# Fitting a nanobody to Francisella LolB

How can a binder cover a surface where greasy side chains lie among charges and exposed backbone? This site on the outer-membrane lipoprotein LolB, from Francisella tularensis subsp. holarctica, mixes leucines and aromatic rings with glutamates, glutamines and a lysine. Burying the nonpolar parts is generally favorable, but any polar group covered along with them needs a partner to replace the water it loses.

The target sequence is: CATTQTNVTAITTKTVFNQETTYHNLLKLKKWQANGFIGIIYDNQAESANYTYLQDGDNFSIKLYGPLGIGSIEIKGDTNSVSLANSKGQKLTAKDAKTLMLEQLGWYVPVEGLKYWIKAIAIPNIRQTSELNTNNLLSKLSQNGWSISYSNYQLVDSKYPLPTKIRMSRDNLTLKIVIKSWQI

The starting nanobody is: QVQLQESGGGLVQPGGSLRLSCAASGRTGSVNAMGWFRQAPGKGREFVASIRRVRGTTDYTDSVKGRFTISRDNAKNTMYLQMNNLKPEDTATYYCARRFFGIFLDDEDEYQHWGQGTQVTVSS

Co-folded model of the target and the binder:
């Protein structure tokens, strides 16, 4: 039997990526899943969770869950609406994702920007500033009031240089995202 | 791996007050909310009050609004329920509970860890 595995390799200090090619390749990546751990810090109060984040075109699903997979919620949406669902499938739906999350969770995830920022690219055609590391990959990005830092890149499927650690902040909210695996 | 221990229950006359405490010990981890539920003899367990960890948002069942106040002391890993103007219908076993994540603060199915309960009896 053949076993198929995700190809993840280290990026050496000698490798220098072309920015335009990297941006183009990552922008075209419309269907993917990221899995890992997120820390949420809001007004010096902290939570953490395991997560599974699926994106398929404009549709997304972020599942957050505790140890051993218990106590889950799912944040799900598209261009028109967002919903929050518990593990029994009971849900609330709204057009304003931030307000829904703040009211129901006490914090929020910037879902509109995150589908770009988790791949370490900026939202197209929106003002931004950035810094690059020695491999010519984003180390910092500022966009839409968010300050974002990236580290510990790996090469996924021999094509996608993707970070494994992201720190994002705006106002009194900090998100610390660890990506343990991708399915592309 | 987390233990919840309620205290502060007892016998009180109508109009009296009690303060319940819920101390958490062991590996407490990250939780989204804590709450109080109660069960009177012959009835199902019902929601009383809850408080989120982040931002401290509270919710109360209608029958206790204005009389009960939930609060927490994060440094002590302790949640409190101040119960004033107690009525005979408040007689119940009171349970504290914690959840990792959830949406509906009043839904007992969202809570994963429960204390053993403390009895509150309100009688003349």
């Amino acid at each position: 039997c053949a076993t198929t595995q995700t190809n993840v390799t280290a990026i050496t200090t000698k490798t220098v990526f072309n920015q335009e090619t990297t941006y183009h390749n990552l922008l075209k990546l419309k269907k993917w899943q990221a899995n890992g751990f997120i820390g949420i810090i809001y007004d010096n109060q902290a939570e953490s969770a395991n997560y599974t984040y699926l994106q398929d075109g404009d549709n997304f699903s972020i599942k957050l869950y505790g140890p051993l997979g218990i106590g889950s919620i799912e944040i799900k949406g598209d261009t028109n609406s967002v919903s929050l669902a518990n593990s029994k499938g009971q849900k609330l739906t709204a057009k304003d994702a931030k307000t829904l999350m703040l009211e129901q969770l006490g914090w929020y995830v910037p879902v509109e920007g995150l589908k770009y920022w988790i791949k370490a690219i900026a939202i197209p055609n929106i003002r931004q500033t950035s810094e690059l590391n020695t491999n010519n990959l984003l180390s910092k990005l500022s966009q839409n009031g968010w300050s974002i830092s990236y580290s510990n890149y790996q090469l996924v499927d021999s094509k996608y240089p993707l970070p494994t650690k992201i720190r994002m902040s705006r106002d009194n909210l900090t998100l610390k995202i660890v990506i343990k695996s991708w399915q592309i | 791996q987390v233990q919840l221990q309620e205290s502060g229950g007892g016998l009180v006359q109508p109009g009296g007050s009690l303060r319940l405490s819920c101390a958490a010990s062991g590996r407490t981890g990250s939780v989204n909310a804590m709450g109080w539920f109660r069960q009177a003899p012959g009835k199902g367990r019902e929601f009383v009050a809850s408080i989120r960890r982040v931002r401290g948002t509270t919710d109360y069942t209608d029958s206790v609004k204005g009389r009960f106040t939930i609060s927490r002391d994060n440094a002590k890993n302790t949640m409190y329920l101040q119960m004033n103007n107690l009525k005979p219908e408040d007689t119940a076993t009171y349970y504290c509970a914690r959840r990792f994540f959830g949406i509906f603060l009043d839904d007992e199915d969202e809570y994963q860890h429960w204390g053993q309960g403390t009895q509150v009896t309100v009688s003349s």

All structures and effects on binding here are computed predictions, not measurements. Residues are numbered sequentially along each chain, without an antibody numbering scheme, and CDR1, CDR2 and CDR3 are the nanobody's binding loops. Each variant makes a mutation in the running best, initially the starting nanobody, and is compared with it.

1. The binder's F104, in CDR3, rests against target strand residues Q90 and L92. Does the F104→I variant retain, exceed or fall short of the binding of the running best? It is predicted to fall short. No reliable bound arrangement emerges, so its contacts are unknown. Isoleucine is still hydrophobic, but its branched shape may cover this patch less well than a flat ring.

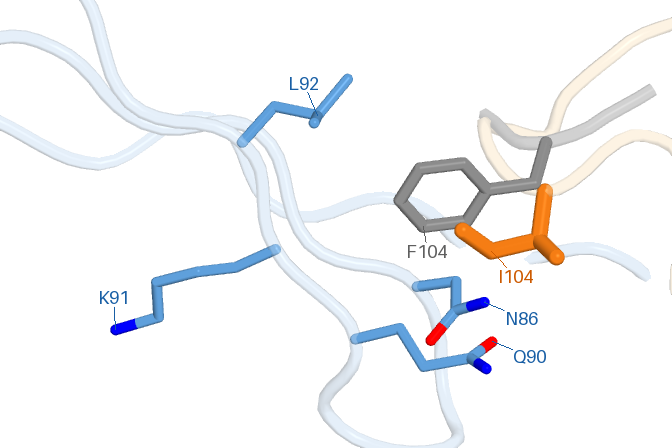
F104→I is shown near target N86, Q90, K91 and L92, with the old side chain gray, the new one orange and target residues blue. Here and below, any dashes link polar atoms that lie close in one sampled model; some don't hold up in repeat predictions, and the text doesn't count them.

2. In CDR2, R52 lies against target helix residues Q104 and L105 and hydrogen-bonds to the backbone of that glutamine. How does R52→H look for binding? Very poor; predicted binding deteriorates sharply. The variant cannot be placed on the target with confidence. Histidine is shorter and usually neutral, so it probably cannot reproduce arginine's reach to the helix backbone.

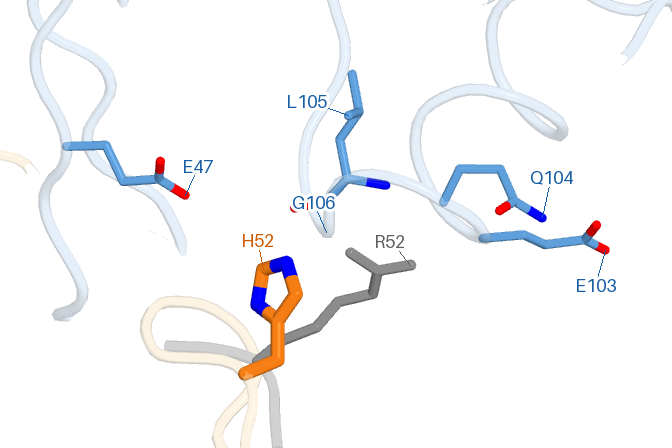
R52→H is shown with target E47, E103, Q104, L105 and G106.

3. G102 in CDR3 only grazes target I73, Q104 and L105. Could G102→A give the binder a tighter hold on the target? No, the modelled hold is far looser, with no dependable docking. Such faint contacts do not explain the loss. The loop may need a backbone shape that favors glycine, or it may lack room for a methyl group.

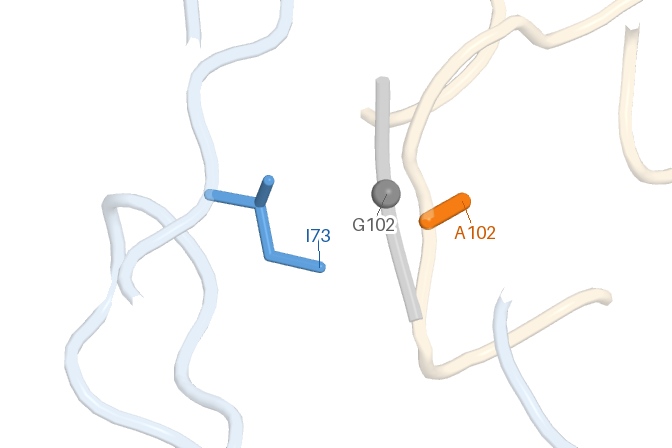
G102→A is shown beside target I73.

4. The binder's D109, in CDR3, forms a salt bridge with K88 in a target loop. Does D109→L match, surpass or trail the running best? It trails in predicted binding, and its position on the target is uncertain. Leucine branches much as aspartate does but carries no charge, which points to the missing ion pair as the likely cost.

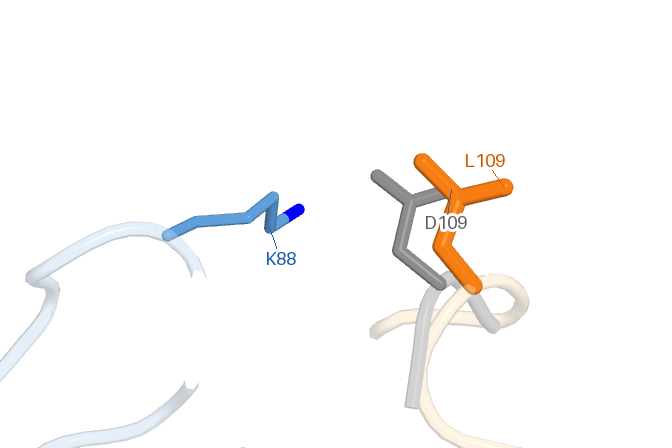
D109→L is shown beside target K88.

5. F100 in CDR3 lies against the target loop bearing G66, P67 and I70. What is the outlook for binding with F100→A? Bleak; computed binding drops steeply, and no convincing complex forms. Glycine and proline offer surfaces that aromatic rings cover well, and alanine's methyl group is presumably too small to take over that role.

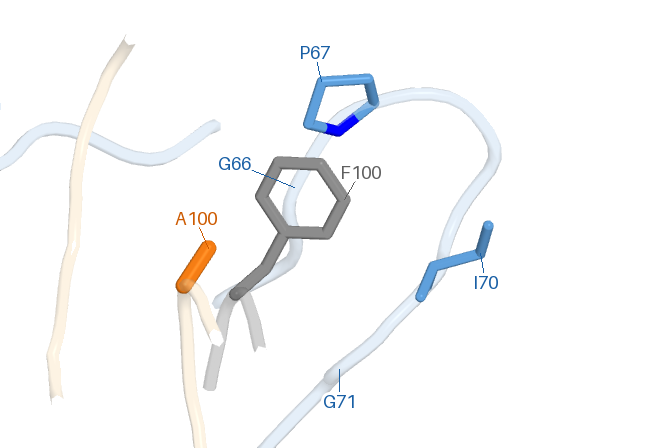
F100→A is shown with target G66, P67, I70 and G71.

6. The running best still has F104 against target Q90 and L92. Could F104→S tighten its hold? No, a looser hold is predicted, and the new contacts cannot be read reliably. Small, polar serine probably offers little to the target's leucine or to the nonpolar stretch of its glutamine side chain.

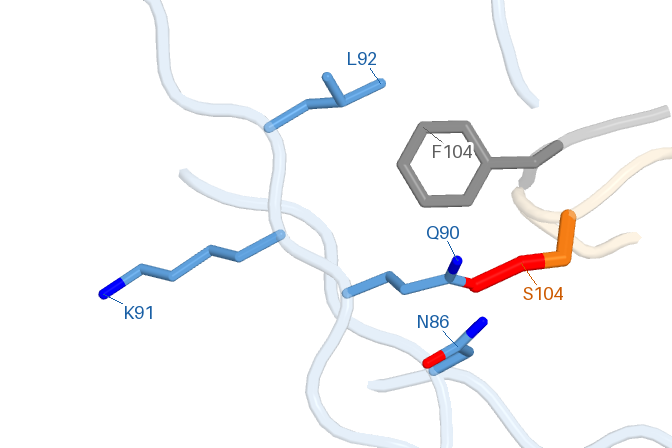
F104→S is shown with target N86, Q90, K91 and L92.

7. In CDR1, S30 touches target strand residue E47 and hydrogen-bonds to neighboring S48. Does the S30→A variant keep, raise or lower binding? It keeps predicted binding about the same, and the running best is unchanged. Alanine still touches target E47 but loses the hydrogen bond. That bond seems to contribute little, perhaps because water can satisfy the same groups.

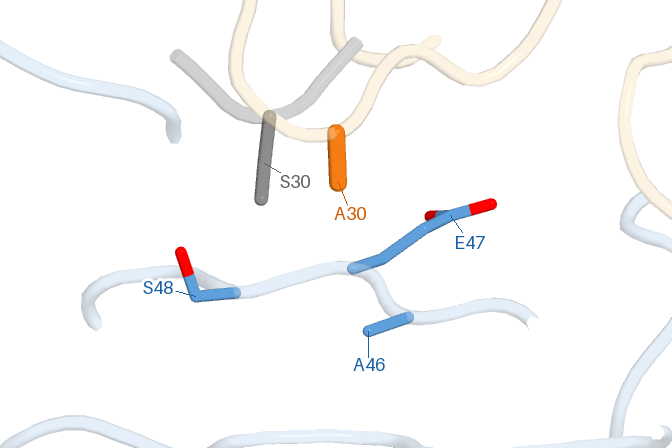
S30→A is shown with target A46, E47 and S48.

8. Back in CDR3, where D109 pairs with target K88, how does D109→P look? Poor; modelled binding weakens, and the binder has no clear placement. Proline removes the charge and also restricts the backbone. Since leucine loses ground here too, the absent salt bridge is the simplest shared explanation.

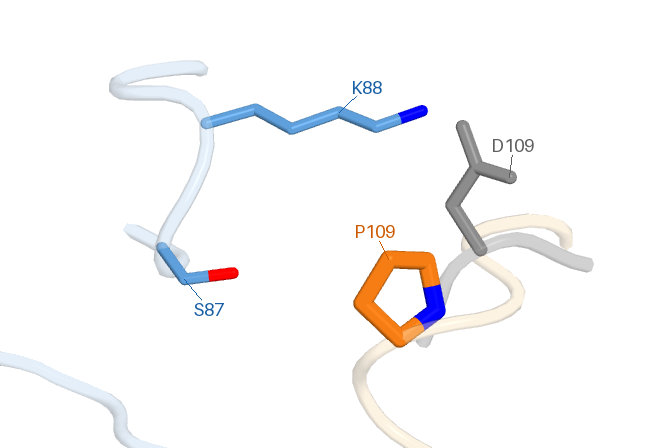
D109→P is shown with target S87 and K88.

9. F101 in CDR3 nestles among target strand residues A49, L64, Y65 and I73, while its backbone hydrogen-bonds to that of target G71. Could F101→E strengthen the binder's grip? No, the predicted grip is much weaker, with no trustworthy bound structure. Glutamate would bring a charge into a largely hydrophobic patch, where shedding its water is probably very costly.

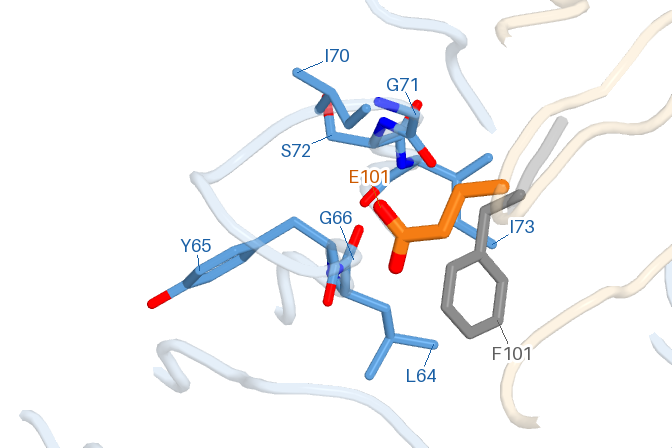
The F101→E variant is laid onto the earlier design's pose, near target L64, Y65, G71 and I73.

10. The binder's F100 covers target G66, P67 and I70. Does F100→Y retain, exceed or fall short of the running best's binding? It retains it in the prediction, and the mutation is not carried forward. Tyrosine touches the same residues. Taken with the alanine result, this suggests that the ring does the work, while an added hydroxyl is simply tolerated.

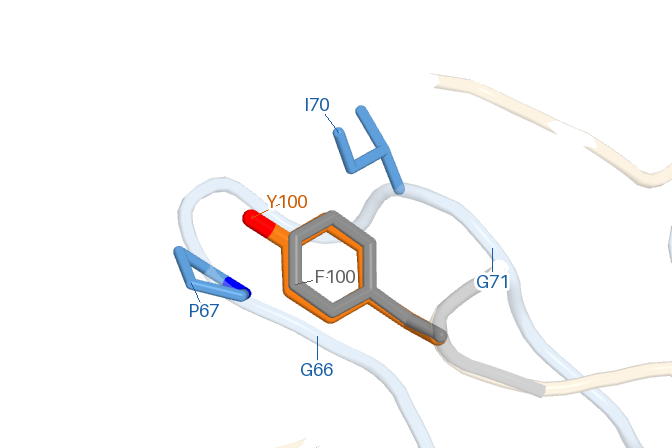
F100→Y is shown with target G66, P67, I70 and G71.

11. The binder's F101 contacts target A49, L64, Y65 and I73 and has a backbone hydrogen bond to target G71. How does F101→L look for binding? Promising: predicted binding improves, and this variant becomes the running best. Leucine keeps only the contacts with target L64 and Y65. Elsewhere, binder N32 gains a hydrogen bond to target E47, binder V54 meets target Q45, and binder F100 reaches target A49, while binder I103 leaves target L92. A smaller side chain that remains hydrophobic may let the surrounding loops settle more favorably.

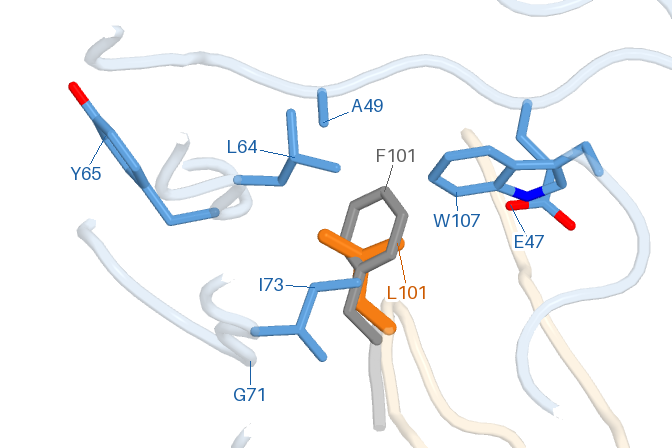
F101→L is shown with target E47, A49, L64, Y65, G71 and I73.

12. With L101 now in the binder, F104 still leans on target Q90 and L92. Could F104→L give a firmer hold? No, the computed hold is looser. Leucine touches target Q90 but misses L92, and the binder's neighboring I103 loses contact with target Q104. As with isoleucine, hydrophobicity alone appears unable to replace the breadth of the ring.

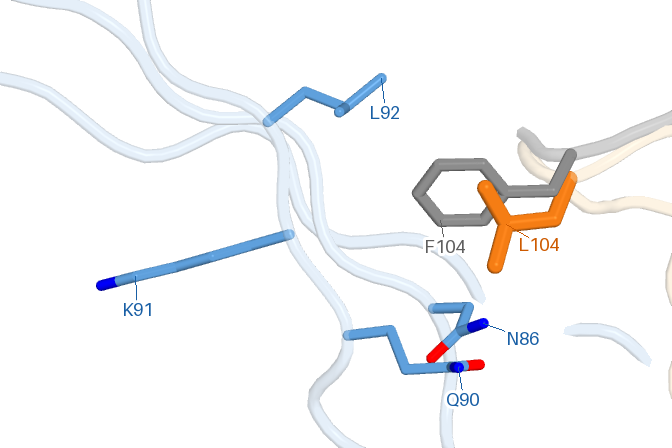
F104→L is shown with target N86, Q90, K91 and L92.

13. V54 in CDR2 sits among target Y42, Q45, E47 and W107. Does the V54→K variant equal, beat or lag behind the running best? It lags far behind in predicted binding, and its docking is unresolved. Although target E47 could in principle pair with lysine, a long, charged side chain probably fits badly in the space beside the aromatic rings.

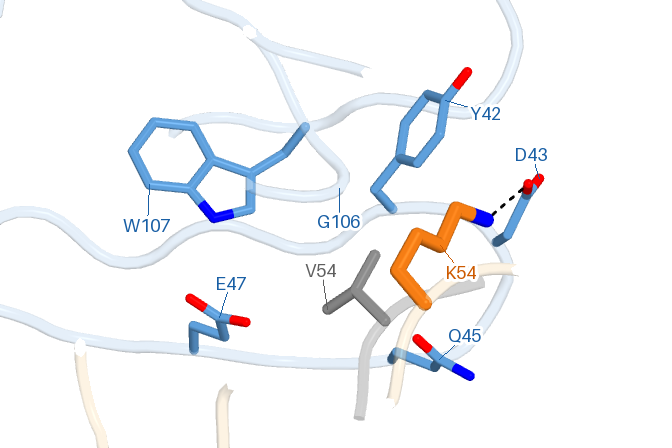
V54→K is shown with target Y42, D43, Q45, E47, G106 and W107.

14. Where the binder's F104 meets target Q90 and L92, what are the prospects for F104→D? Very poor; modelled binding falls sharply, leaving no credible arrangement to inspect. Aspartate removes the ring and would put a charge beside the target's leucine. That double penalty may explain why this loss is so large.

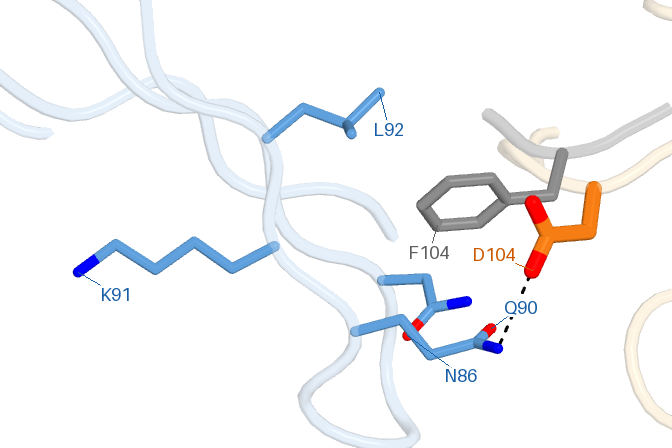
F104→D is shown with target N86, Q90, K91 and L92.

15. T57 in CDR2 makes no consistent contact with the target. Could T57→R give the binder a tighter hold? Yes, a tighter hold is predicted, and R57 joins L101 in the running best. Arginine hydrogen-bonds to the backbone of target helix residue E103. Binder V54 gains contact with target G106, binder L101 trades target Y65 for I73, and binder R52 no longer rests against target Q104. The likely benefit is reach, since arginine can carry a hydrogen-bond donor across a gap that threonine cannot span.

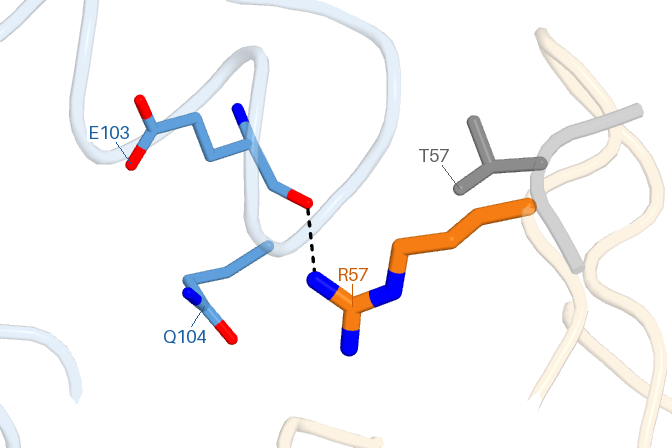
T57→R is shown with target E103 and Q104.

16. R55 in CDR2 lies along target Y42, L102 and G106. Does R55→W preserve, improve or reduce binding? It greatly reduces predicted binding, and the variant finds no well-defined seat on the target. Arginine's slender, flexible chain may follow a contour that tryptophan's rigid rings cannot. Losing positive charge near the target's acidic residues could also matter, and this mutation does not separate the two effects.

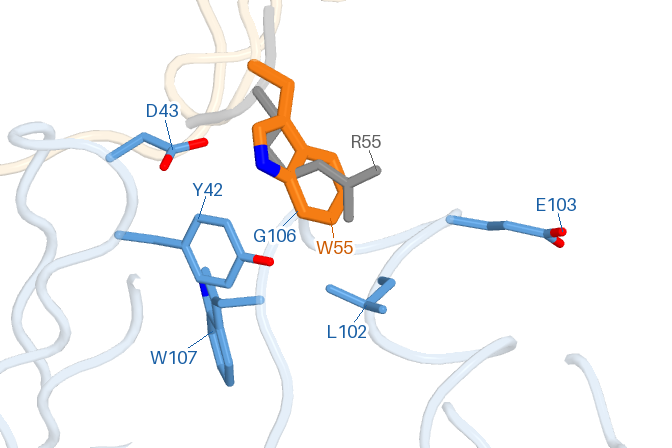
The R55→W variant is laid onto the earlier design's pose, near target Y42, D43, L102, E103, G106 and W107.

17. In the running best, V54 now touches target Y42, E47 and G106. How does V54→I look for binding? Favorable: computed binding improves, and the mutation is kept. Isoleucine holds those contacts and adds target Q45, A46 and W107, although binder I103 loses a contact with target I73. An extra carbon seems to fill the available space without the length or charge that lysine brings.

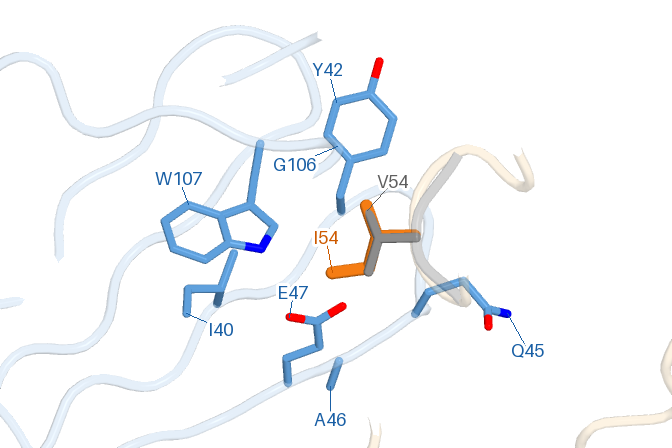
V54→I is shown with target I40, Y42, Q45, A46, E47, G106 and W107.

The best design overall combines F101→L, T57→R and V54→I. It is predicted to bind far better than the starting nanobody, and its interface is modelled with confidence.

Its sequence is: QVQLQESGGGLVQPGGSLRLSCAASGRTGSVNAMGWFRQAPGKGREFVASIRRIRGRTDYTDSVKGRFTISRDNAKNTMYLQMNNLKPEDTATYYCARRFLGIFLDDEDEYQHWGQGTQVTVSS

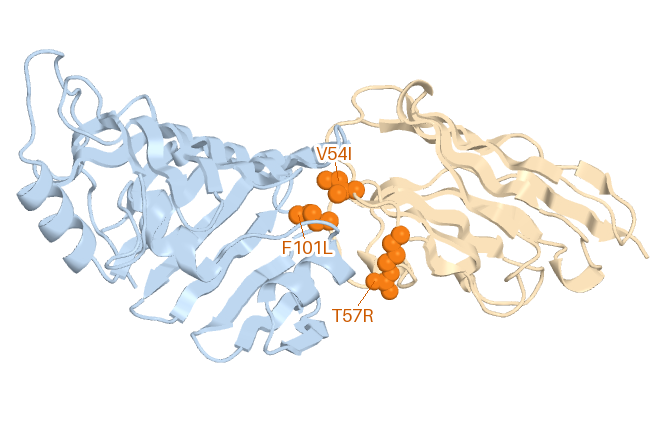
The whole final complex is shown with the target pale blue, the binder pale orange and the side chains that differ from the start as orange spheres.

What, then, does this target want from a binder? In CDR3, the predictions favor hydrophobic side chains of particular shapes. Position 100 suits an aromatic ring, phenylalanine or tyrosine, over target G66 and P67. Position 101 prefers leucine to phenylalanine against target L64 and I73, whereas position 104 prefers phenylalanine to every replacement tried against target Q90 and L92. Glycine is favored at binder position 102, as is aspartate at 109, opposite target K88.

In CDR2, the predictions favor isoleucine at 54, beside target Y42 and W107, with arginines around it. The binder's R52 and R57 both hydrogen-bond to the backbone of target E103 in the final model, and its R55 lies against target Y42, L102 and G106. In CDR1, the hydroxyl of S30 appears dispensable. Binder residues N32, R53, N74, I103, E110 and Q112 also make contact, but no variant tests their importance.

The predictions argue against putting charge at binder positions 54, 101 or 104, stripping the rings from 100 or 104, enlarging G102, or removing the charge at 109. They also disfavor histidine at 52 and tryptophan at 55. Overall, they favor closely fitted nonpolar side chains, bordered by polar ones that can reach the target's backbone and charges.